# Designing a minibinder for Arp2/3 complex subunit 3

Our target is actin-related protein 2/3 complex subunit 3, from Peronosporaceae.

Target sequence: MPAYHSSLNELQTQEACGCAILPIKTRARGPAPPAPEDQEDVVDEILTLFRANVLFTNFEIKGGADRVLIYGTLFVHLCLKKLERCTTKADATRILQQTAVDAFAIPGDSGFPLGGLVRAPSSANEAEMIRGFFKQLREAIAFRLVDQVFPNGEKSKWWMFFAKRKFMNKELTR

Starting binder: MTKEEKYELLKKKLKEIEASWPEIEKYAEKKAKEEGISVEEAFKRKRRKILRDLLEKIVEINKMP

Predicted structure:
Amino acid sequence: MPAYHSSLNELQTQEACGCAILPIKTRARGPAPPAPEDQEDVVDEILTLFRANVLFTNFEIKGGADRVLIYGTLFVHLCLKKLERCTTKADATRILQQTAVDAFAIPGDSGFPLGGLVRAPSSANEAEMIRGFFKQLREAIAFRLVDQVFPNGEKSKWWMFFAKRKFMNKELTR
Amino acid sequence: MTKEEKYELLKKKLKEIEASWPEIEKYAEKKAKEEGISVEEAFKRKRRKILRDLLEKIVEINKMP
Repeated sequence: MPAYHSSLNELQTQEACGCAILPIKTRARGPAPPAPEDQEDVVDEILTLFRANVLFTNFEIKGGADRVLIYGTLFVHLCLKKLERCTTKADATRILQQTAVDAFAIPGDSGFPLGGLVRAPSSANEAEMIRGFFKQLREAIAFRLVDQVFPNGEKSKWWMFFAKRKFMNKELTR
Repeated sequence: MTKEEKYELLKKKLKEIEASWPEIEKYAEKKAKEEGISVEEAFKRKRRKILRDLLEKIVEINKMP
């Protein structure tokens, strides 16, 4: 049963750990190329596809953008779990900003849940690149997810419905 | 359908379910009262149906030629 794959699998990009270093609409410094503000980027795609893909226990990877989509989906799920007891948009903003910058595992680390799907870095430079890219990705997801979970300043029970689902039976702890 | 058309149809379907969420909650409250069960149990029954219908639609859209 096929999940929804990234439309960005065909894009020519740098790669790190088999992940496409995709453009992100962000002002944060890092390896992600700039993205046009008037177009969807991988973060928009992650947020759209999360609610479809979180229902699947298996995901066939078709490219480096799919690896980013998988990681981003796990991160959205972590964010929703962090928001379970949160009642205000202001607190949610603070909580998710902290979640995004918390120390996190990269491929190759013992706490990284995607060891069979996202390969370990082959050099310190590759490790630095994937860490920097995931940092930009996490920050952009966290920033934009707040508005989706609190679209009128009130918490979306529709979004929180998915907090109980484990994508691919995996989760990030941080 | 193209991948882009499937993506747009998926987005439309997700928005429709999100917009109907307050009525799903009202229905669960009504069912709880009618059947003498907790609101949580009534919602849990409705939740499983929502997940099944969503999954069937997601698969249907993704399989469209």

Every structure and outcome here is a computer prediction, untested by experiment.

## Step 1: I58R

We begin with I58R, and my expectation from the model is that it greatly weakens binding. The binder's Ile58, on helix 2, nestles against the target's Tyr4, Ala52 and Phe56, and its backbone hydrogen-bonds to Tyr4. With arginine, the binder cannot be placed reliably. A long, charged side chain probably suits this nonpolar patch poorly. The starting design remains our parent, the best design so far.

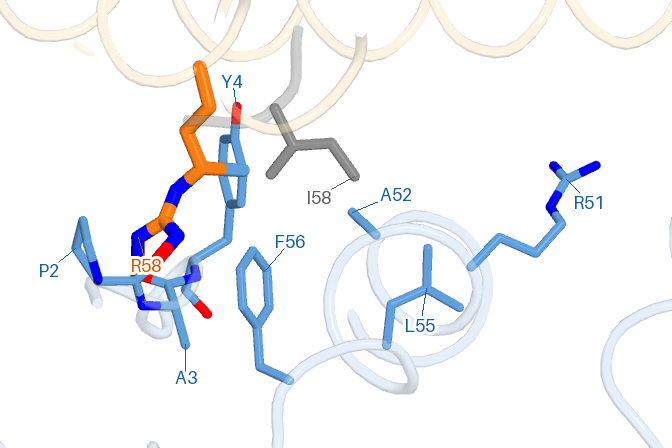
I58R near the target's Tyr4, Ala52 and Phe56, with the old side chain gray, the new one orange and target residues blue. Each close-up shows one of several predicted models, with close polar atoms joined by dashes; the description keeps to bonds found in a majority of the models.

## Step 2: L54D

L54D leaves us with a predicted binder about as good as the parent. Leu54, on helix 2, touches the target's Leu55 and Phe162, whereas aspartate finds no lasting partner. Some other helix 2 contacts fade, while the binder's Leu14 picks up the target's Thr48. Leucine apparently contributes little here, but with nothing gained we keep the parent.

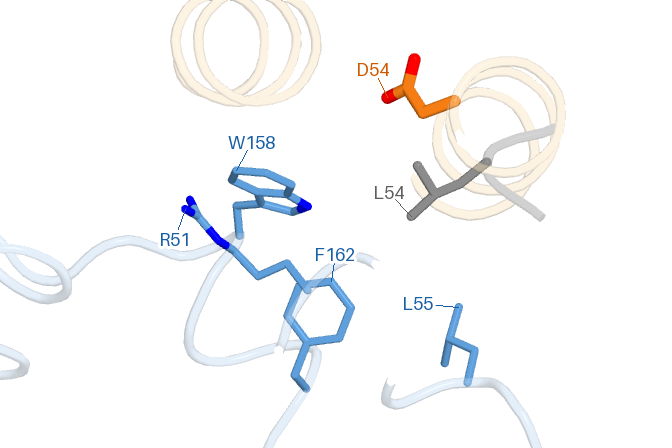
L54D beside the target's Leu55, Trp158 and Phe162.

## Step 3: Y7D

Next is Y7D, a large predicted regression. Tyr7, on helix 1, hydrogen-bonds to the target's Glu40 and Thr48 and lies against both, as well as Leu49. The variant has no dependable binding arrangement. Aspartate gives up the ring and likely brings negative charge toward an already acidic surface, so we discard it.

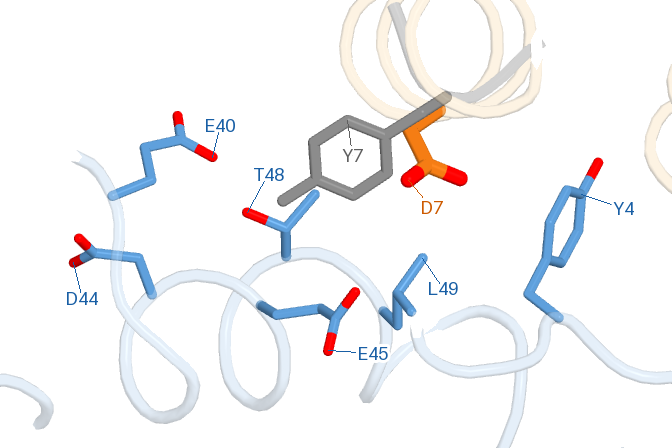
Y7D among the target's Glu40, Glu45, Thr48 and Leu49.

## Step 4: E18N

With E18N, predicted affinity falls sharply. Glu18, on helix 1, rests against the target's Trp158, and with asparagine the model is unsure where the binder sits. Lost length or lost charge may matter, though that contact alone hardly explains so large a drop. Glutamate stays.

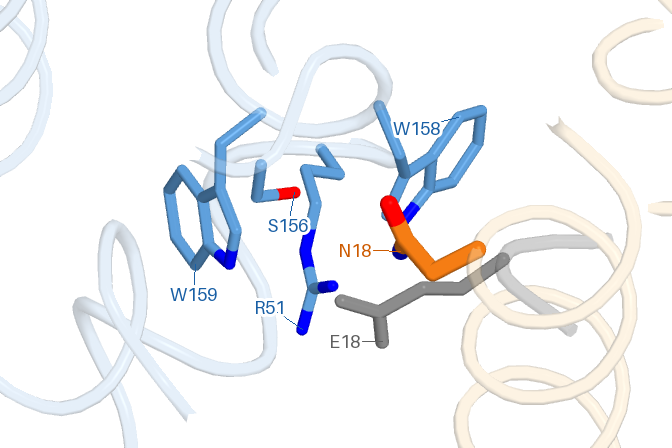
E18N, laid onto the parent's pose, near the target's Ser156 and Trp158.

## Step 5: L54F

Computationally, the binder carrying L54F compares very favorably with the parent. Where leucine touches the target's Leu55 and Phe162, phenylalanine lies against its Arg51, Leu55 and Trp158. Elsewhere, the binder's Glu18 gains a hydrogen bond to the target's Ser156, and Tyr7 reaches Glu45.

Remember that swapping this leucine for aspartate changes little. My reading is that leucine underfills the site, while a broad ring can span it. This is our new parent.

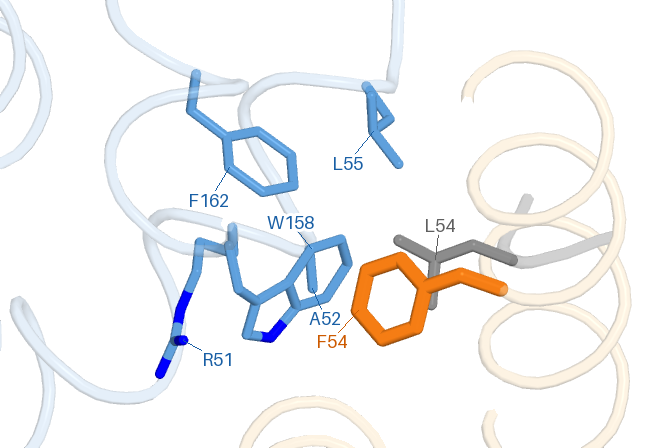
L54F amid the target's Arg51, Leu55, Trp158 and Phe162.

## Step 6: Y7F and I58Q

I expect from the calculation that Y7F with I58Q weakens binding severely. No trustworthy complex emerges. Phenylalanine lacks the hydroxyl that lets Tyr7 hydrogen-bond to the target's Glu40 and Thr48, and glutamine brings a polar amide to the patch around its Ala52 and Phe56. Either could be responsible, and we keep neither.

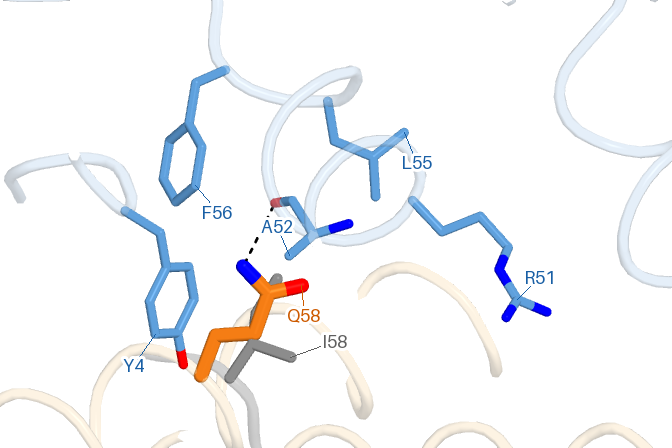
I58Q facing the target's Tyr4, Ala52 and Phe56.

## Step 7: K11H, L55M and V59M

K11H, L55M and V59M together leave a weaker predicted binder. On helix 1, Lys11 forms a salt bridge with the target's Glu40; histidine holds no steady contact, and neighboring Tyr7 trades its hydrogen bonds to Glu40 and Thr48 for one to Glu45. On helix 2, Met55 still touches the target's Leu55, and Met59 adds the target's Met1 to its Phe56 contact. I suspect the disruption around Glu40, though the replacements are not separated. The parent stands.

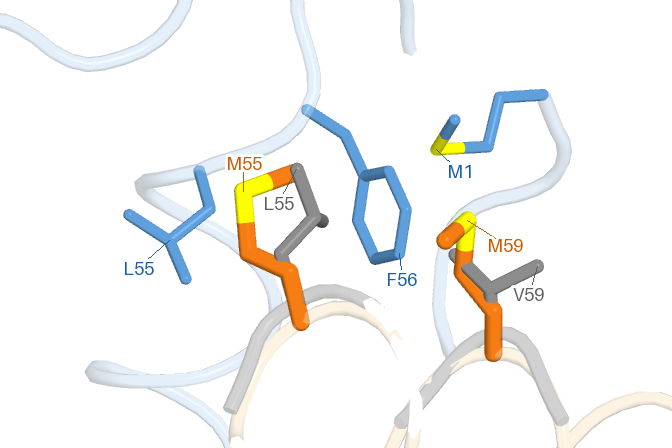
V59M and L55M near the target's Met1, Leu55 and Phe56.

## Step 8: L51K and I58M

For L51K with I58M, the prediction is a regression. Leu51, on helix 2, sits against the target's Trp158, Phe161 and Phe162. Lysine touches Leu55 and Phe161 instead, and puts its positive charge near the target's Arg165. Met58 keeps the backbone hydrogen bond and Ala52 but no longer fits against Tyr4 and Phe56. Repulsion and looser packing may both contribute, and we drop the pair.

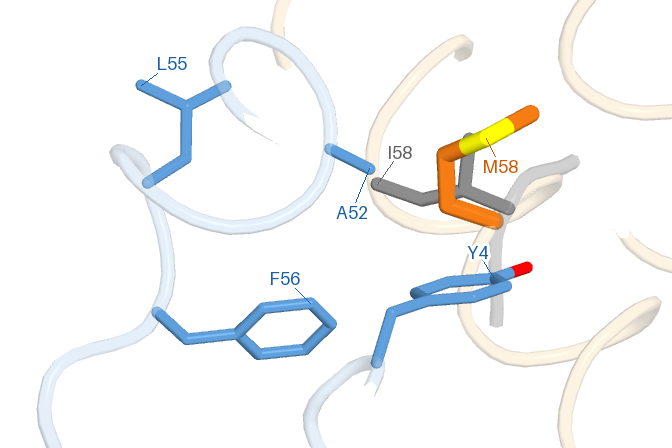
I58M beside the target's Tyr4, Ala52 and Phe56.

## Step 9: Y7W, I17A and I61L

Predicted affinity drops steeply with Y7W, I17A and I61L. Trp7 covers the same target residues as tyrosine and still hydrogen-bonds to Glu40, but not to Thr48. Ala17, on helix 1, still meets the target's Trp158, and position 61, on helix 2, only grazes Tyr4 either way. The binder's Leu10, Phe54 and Ile58 lose the target's Ala52, Leu55 and Phe56, respectively. Perhaps the binder sits less snugly overall. We stay with the parent.

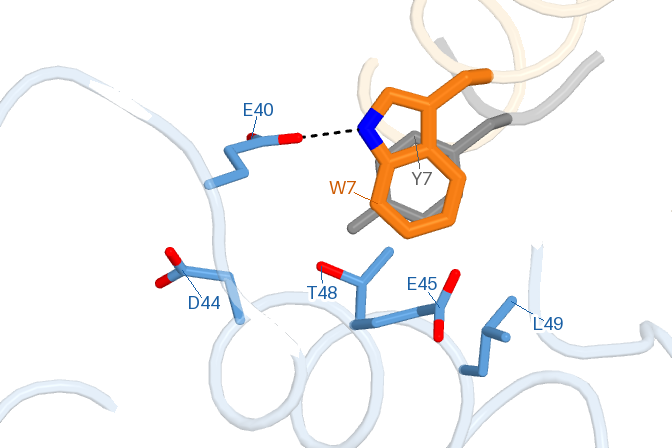
Y7W against the target's Glu40, Glu45, Thr48 and Leu49.

## Step 10: L14M and F54A

In the model, the binder carrying L14M and F54A binds far less well than the parent. Met14, on helix 1, preserves leucine's contacts with the target's Arg51 and Trp158. Ala54 merely brushes Trp158, giving up Arg51 and Leu55. Given step 5, the missing ring is the likelier cause, and we keep both original side chains.

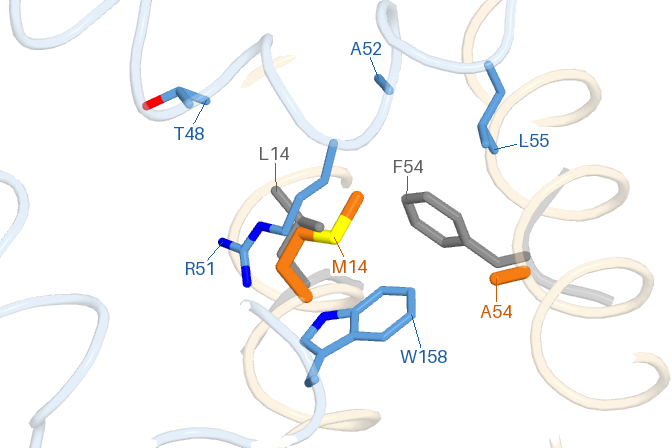
L14M and F54A around the target's Arg51, Leu55 and Trp158.

## Step 11: L10Y and I50A

My forecast for L10Y with I50A is much weaker binding. Leu10, on helix 1, touches the target's Tyr4 and Ala52. Tyrosine extends to Thr48 and Leu49 and hydrogen-bonds to the target's backbone. New salt bridges appear elsewhere, although the binder's Glu18 lets go of Ser156. Position 50 has no stable target contact before or after.

So a richer interface fares worse, and the contacts do not tell us why. Tyrosine might crowd the site, or alanine might loosen the binder's core. We keep the parent.

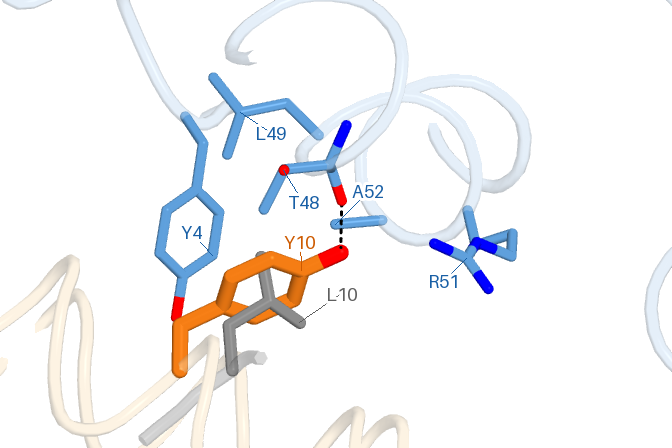
L10Y near the target's Tyr4, Thr48, Leu49 and Ala52.

## Step 12: K3F and N62F

K3F and N62F leave the binder far weaker in prediction, with its position on the target uncertain. Lys3, early in helix 1, has no regular target partner. Asn62, late in helix 2, hydrogen-bonds to the backbone of the target's Pro2 and touches Tyr4. A phenylalanine side chain cannot make that bond, which may be part of the cost. Neither replacement goes forward.

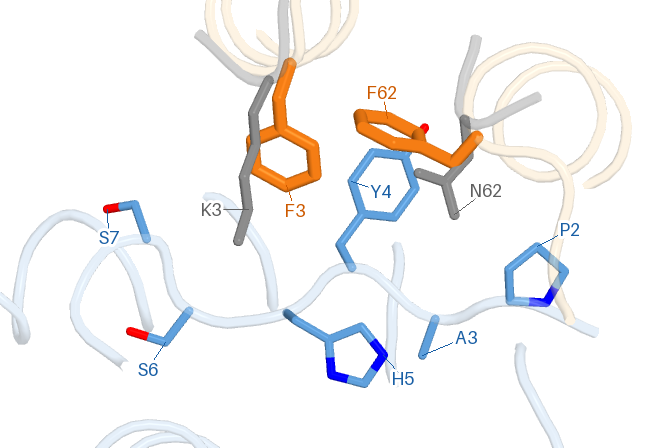
N62F and K3F, laid onto the parent's pose, along the target's Pro2 to Ser7.

## Step 13: L10V, I17L and R47Q

L10V, I17L and R47Q amount to a large predicted step back, and no convincing complex forms. In the parent, Leu10 meets the target's Tyr4 and Ala52, Ile17 meets Trp158, and Arg47, on helix 2, lies along Phe161. Valine and glutamine shorten their side chains, while leucine moves a branch. Modest changes in fit may add up, but we cannot assign the blame. The parent is unchanged.

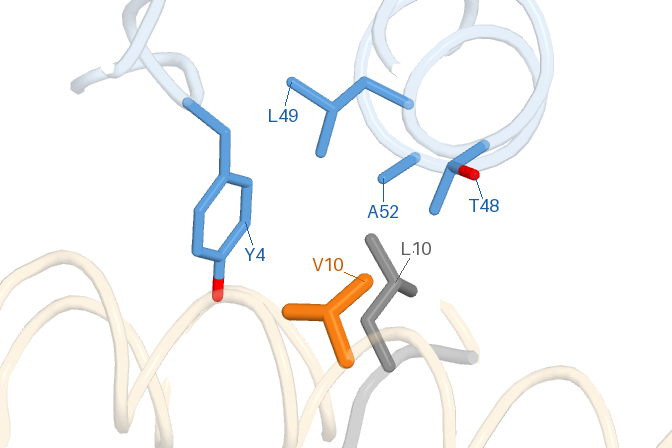
L10V near the target's Tyr4, Leu49 and Ala52.

## Step 14: E25D, L55K and N62H

With E25D, L55K and N62H, predicted affinity goes up. Asp25, on helix 1, retains the salt bridge to the target's Lys157. Lys55 touches the target's Phe56 as well as its Leu55, presumably using its long hydrocarbon stem. His62 lies against the target's Pro2 and Tyr4 and hydrogen-bonds to the backbone of Ala3 rather than Pro2, while its own backbone bonds to Tyr4.

Histidine offers both a ring and polar atoms, which plausibly suits this stretch of target, though the credit belongs to the group. All three enter the new parent.

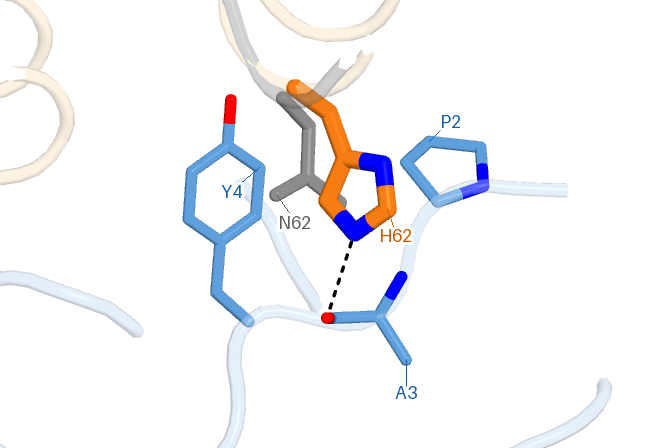
N62H alongside the target's Pro2, Ala3 and Tyr4.

## Step 15: L14A, I17M and E18D

The binder carrying L14A, I17M and E18D compares unfavorably with this parent in the calculation. Ala14 scarcely reaches the target's Arg51 and Trp158, which leucine contacts well. Asp18 keeps the hydrogen bond to Ser156 but loses Trp158, while Met17 retains it. The binder's Tyr7 also loses its bonds to Glu40 and Thr48. Shorter side chains probably leave the target's Trp158 less well covered, and we set the variant aside.

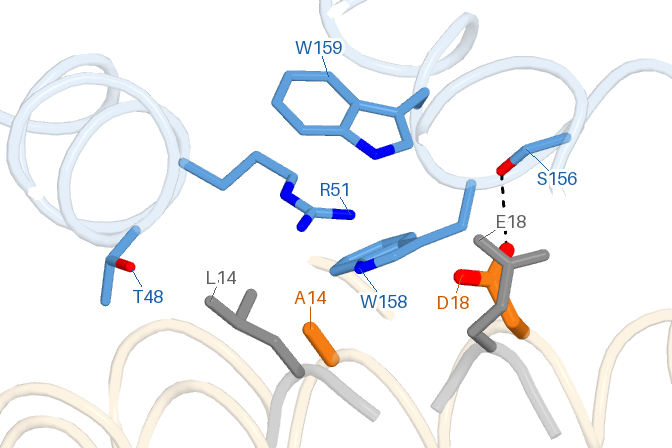
E18D and L14A near the target's Arg51, Ser156 and Trp158.

## Step 16: E18M, D25E and K55I

I expect E18M, D25E and K55I to weaken binding considerably, and the model finds no settled arrangement. Methionine cannot reproduce Glu18's hydrogen bond to the target's Ser156. Isoleucine changes the side chain facing its Leu55 and Phe56, and Glu25 restores a residue that earlier paired with Lys157. Alongside steps 4 and 15, this hints that position 18 needs both glutamate's length and its carboxylate. The parent stays.

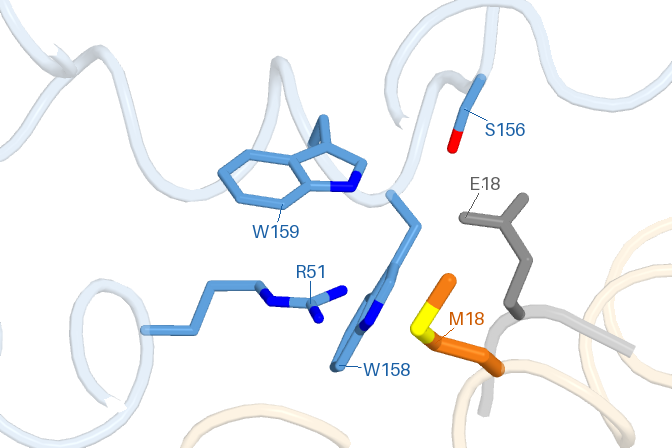
E18M beside the target's Ser156 and Trp158.

## Step 17: Y7Q, L10V and L14W

Y7Q, L10V and L14W leave a much weaker predicted binder. Gln7 abandons the target's Glu40, Glu45, Thr48 and Leu49, touching only Tyr4, and Val10 hardly reaches Tyr4. Trp14 spreads across Thr48, Arg51, Ala52 and Trp158, but the binder's Lys11 loses its salt bridge and Phe54 loses Arg51. Extra bulk at position 14 apparently cannot offset the losses, so we discard all three.

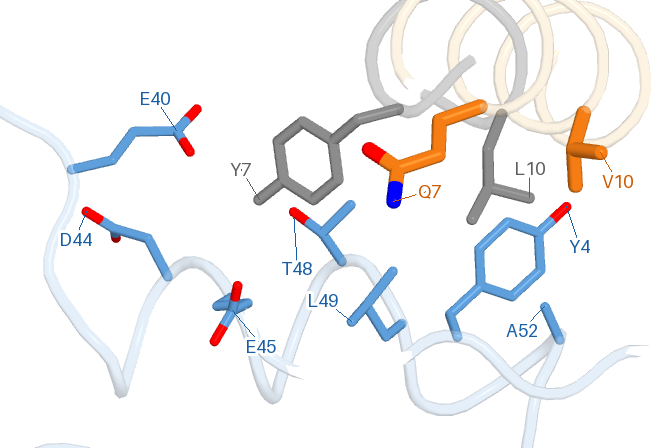
Y7Q and L10V near the target's Tyr4, Glu40, Thr48 and Ala52.

## Step 18: W21F and I58V

W21F with I58V comes out as a predicted improvement. Phe21, on helix 1, keeps tryptophan's contacts with the target's Lys157 and Trp158 and adds Phe161. The binder's Phe43 also comes against Lys157 and Phe161. Val58 preserves isoleucine's contacts, including the backbone hydrogen bond. Slightly smaller nonpolar side chains may let the binder settle closer, though we cannot say which matters more. The pair goes forward, even with the binder's Glu8 now near the target's like-charged Glu40.

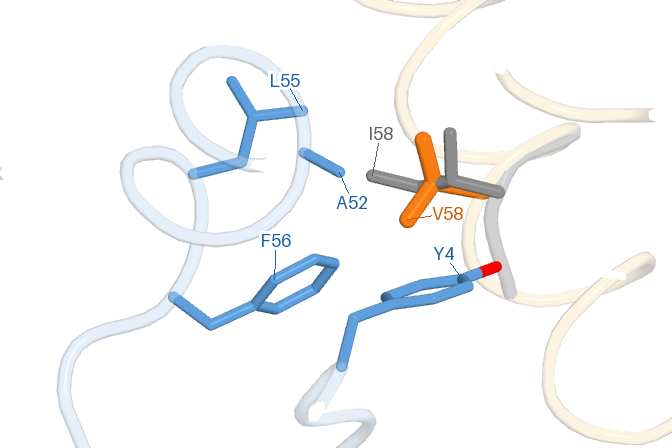
I58V against the target's Tyr4, Ala52 and Phe56.

## Step 19: L14I and L51H

Predicted affinity plunges with L14I and L51H. Ile14 keeps the target's Trp158 but gives up Thr48 and Arg51. His51 gains the target's Leu55 and a hydrogen bond to Arg165 but loses Phe162, and the binder's Arg47 loses its bond to the backbone of Phe161. A new polar contact seems a poor trade for leucine's fit, and we keep the parent.

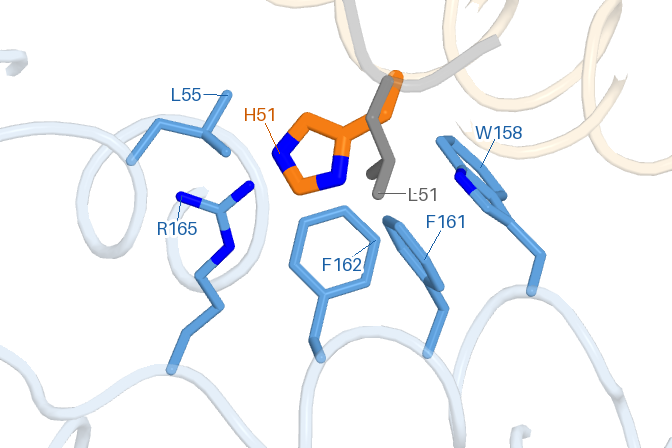
L51H near the target's Leu55, Phe161, Phe162 and Arg165.

## What this target wants

Our best design is the one from step 18, carrying W21F, E25D, L54F, L55K, I58V and N62H. It is predicted to bind far better than the starting design, with a confidently modelled interface.

Final binder: MTKEEKYELLKKKLKEIEASFPEIDKYAEKKAKEEGISVEEAFKRKRRKILRDFKEKVVEIHKMP

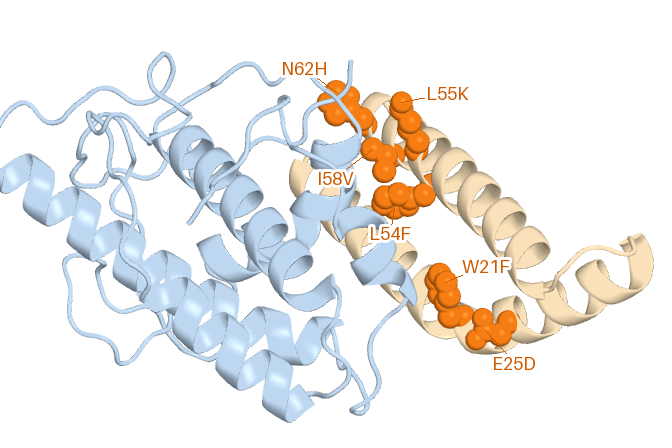
The final complex, with the target pale blue, the binder pale orange and side chains that differ from the start as orange spheres.

The predictions favor a nonpolar center. The clearest gain is phenylalanine at binder position 54, spanning the target's Arg51, Leu55, Trp158 and Phe162. Around it, they favor leucine at 14 and 51, isoleucine at 17 and phenylalanine at 21, covering the target's aromatic cluster of Trp158, Phe161 and Phe162. Against its Tyr4 and Ala52, they favor leucine at 10 and a compact, branched valine or isoleucine at 58.

At the edges, they favor polar side chains that also offer some surface: Tyr7 and Lys11 for the target's Glu40 and Thr48, Glu18 for Ser156 and Trp158, and His62 for its first few residues. An acid at 25 pairs with Lys157.

The predictions argue against replacing Tyr7 or Glu18, shrinking positions 10 or 14, putting long or polar side chains at 58, and bringing positive charge toward the target's Arg165. Much of that evidence comes from combined replacements, so hold it loosely. Throughout, the predictions favor side chains that fit their site over those that simply add contacts.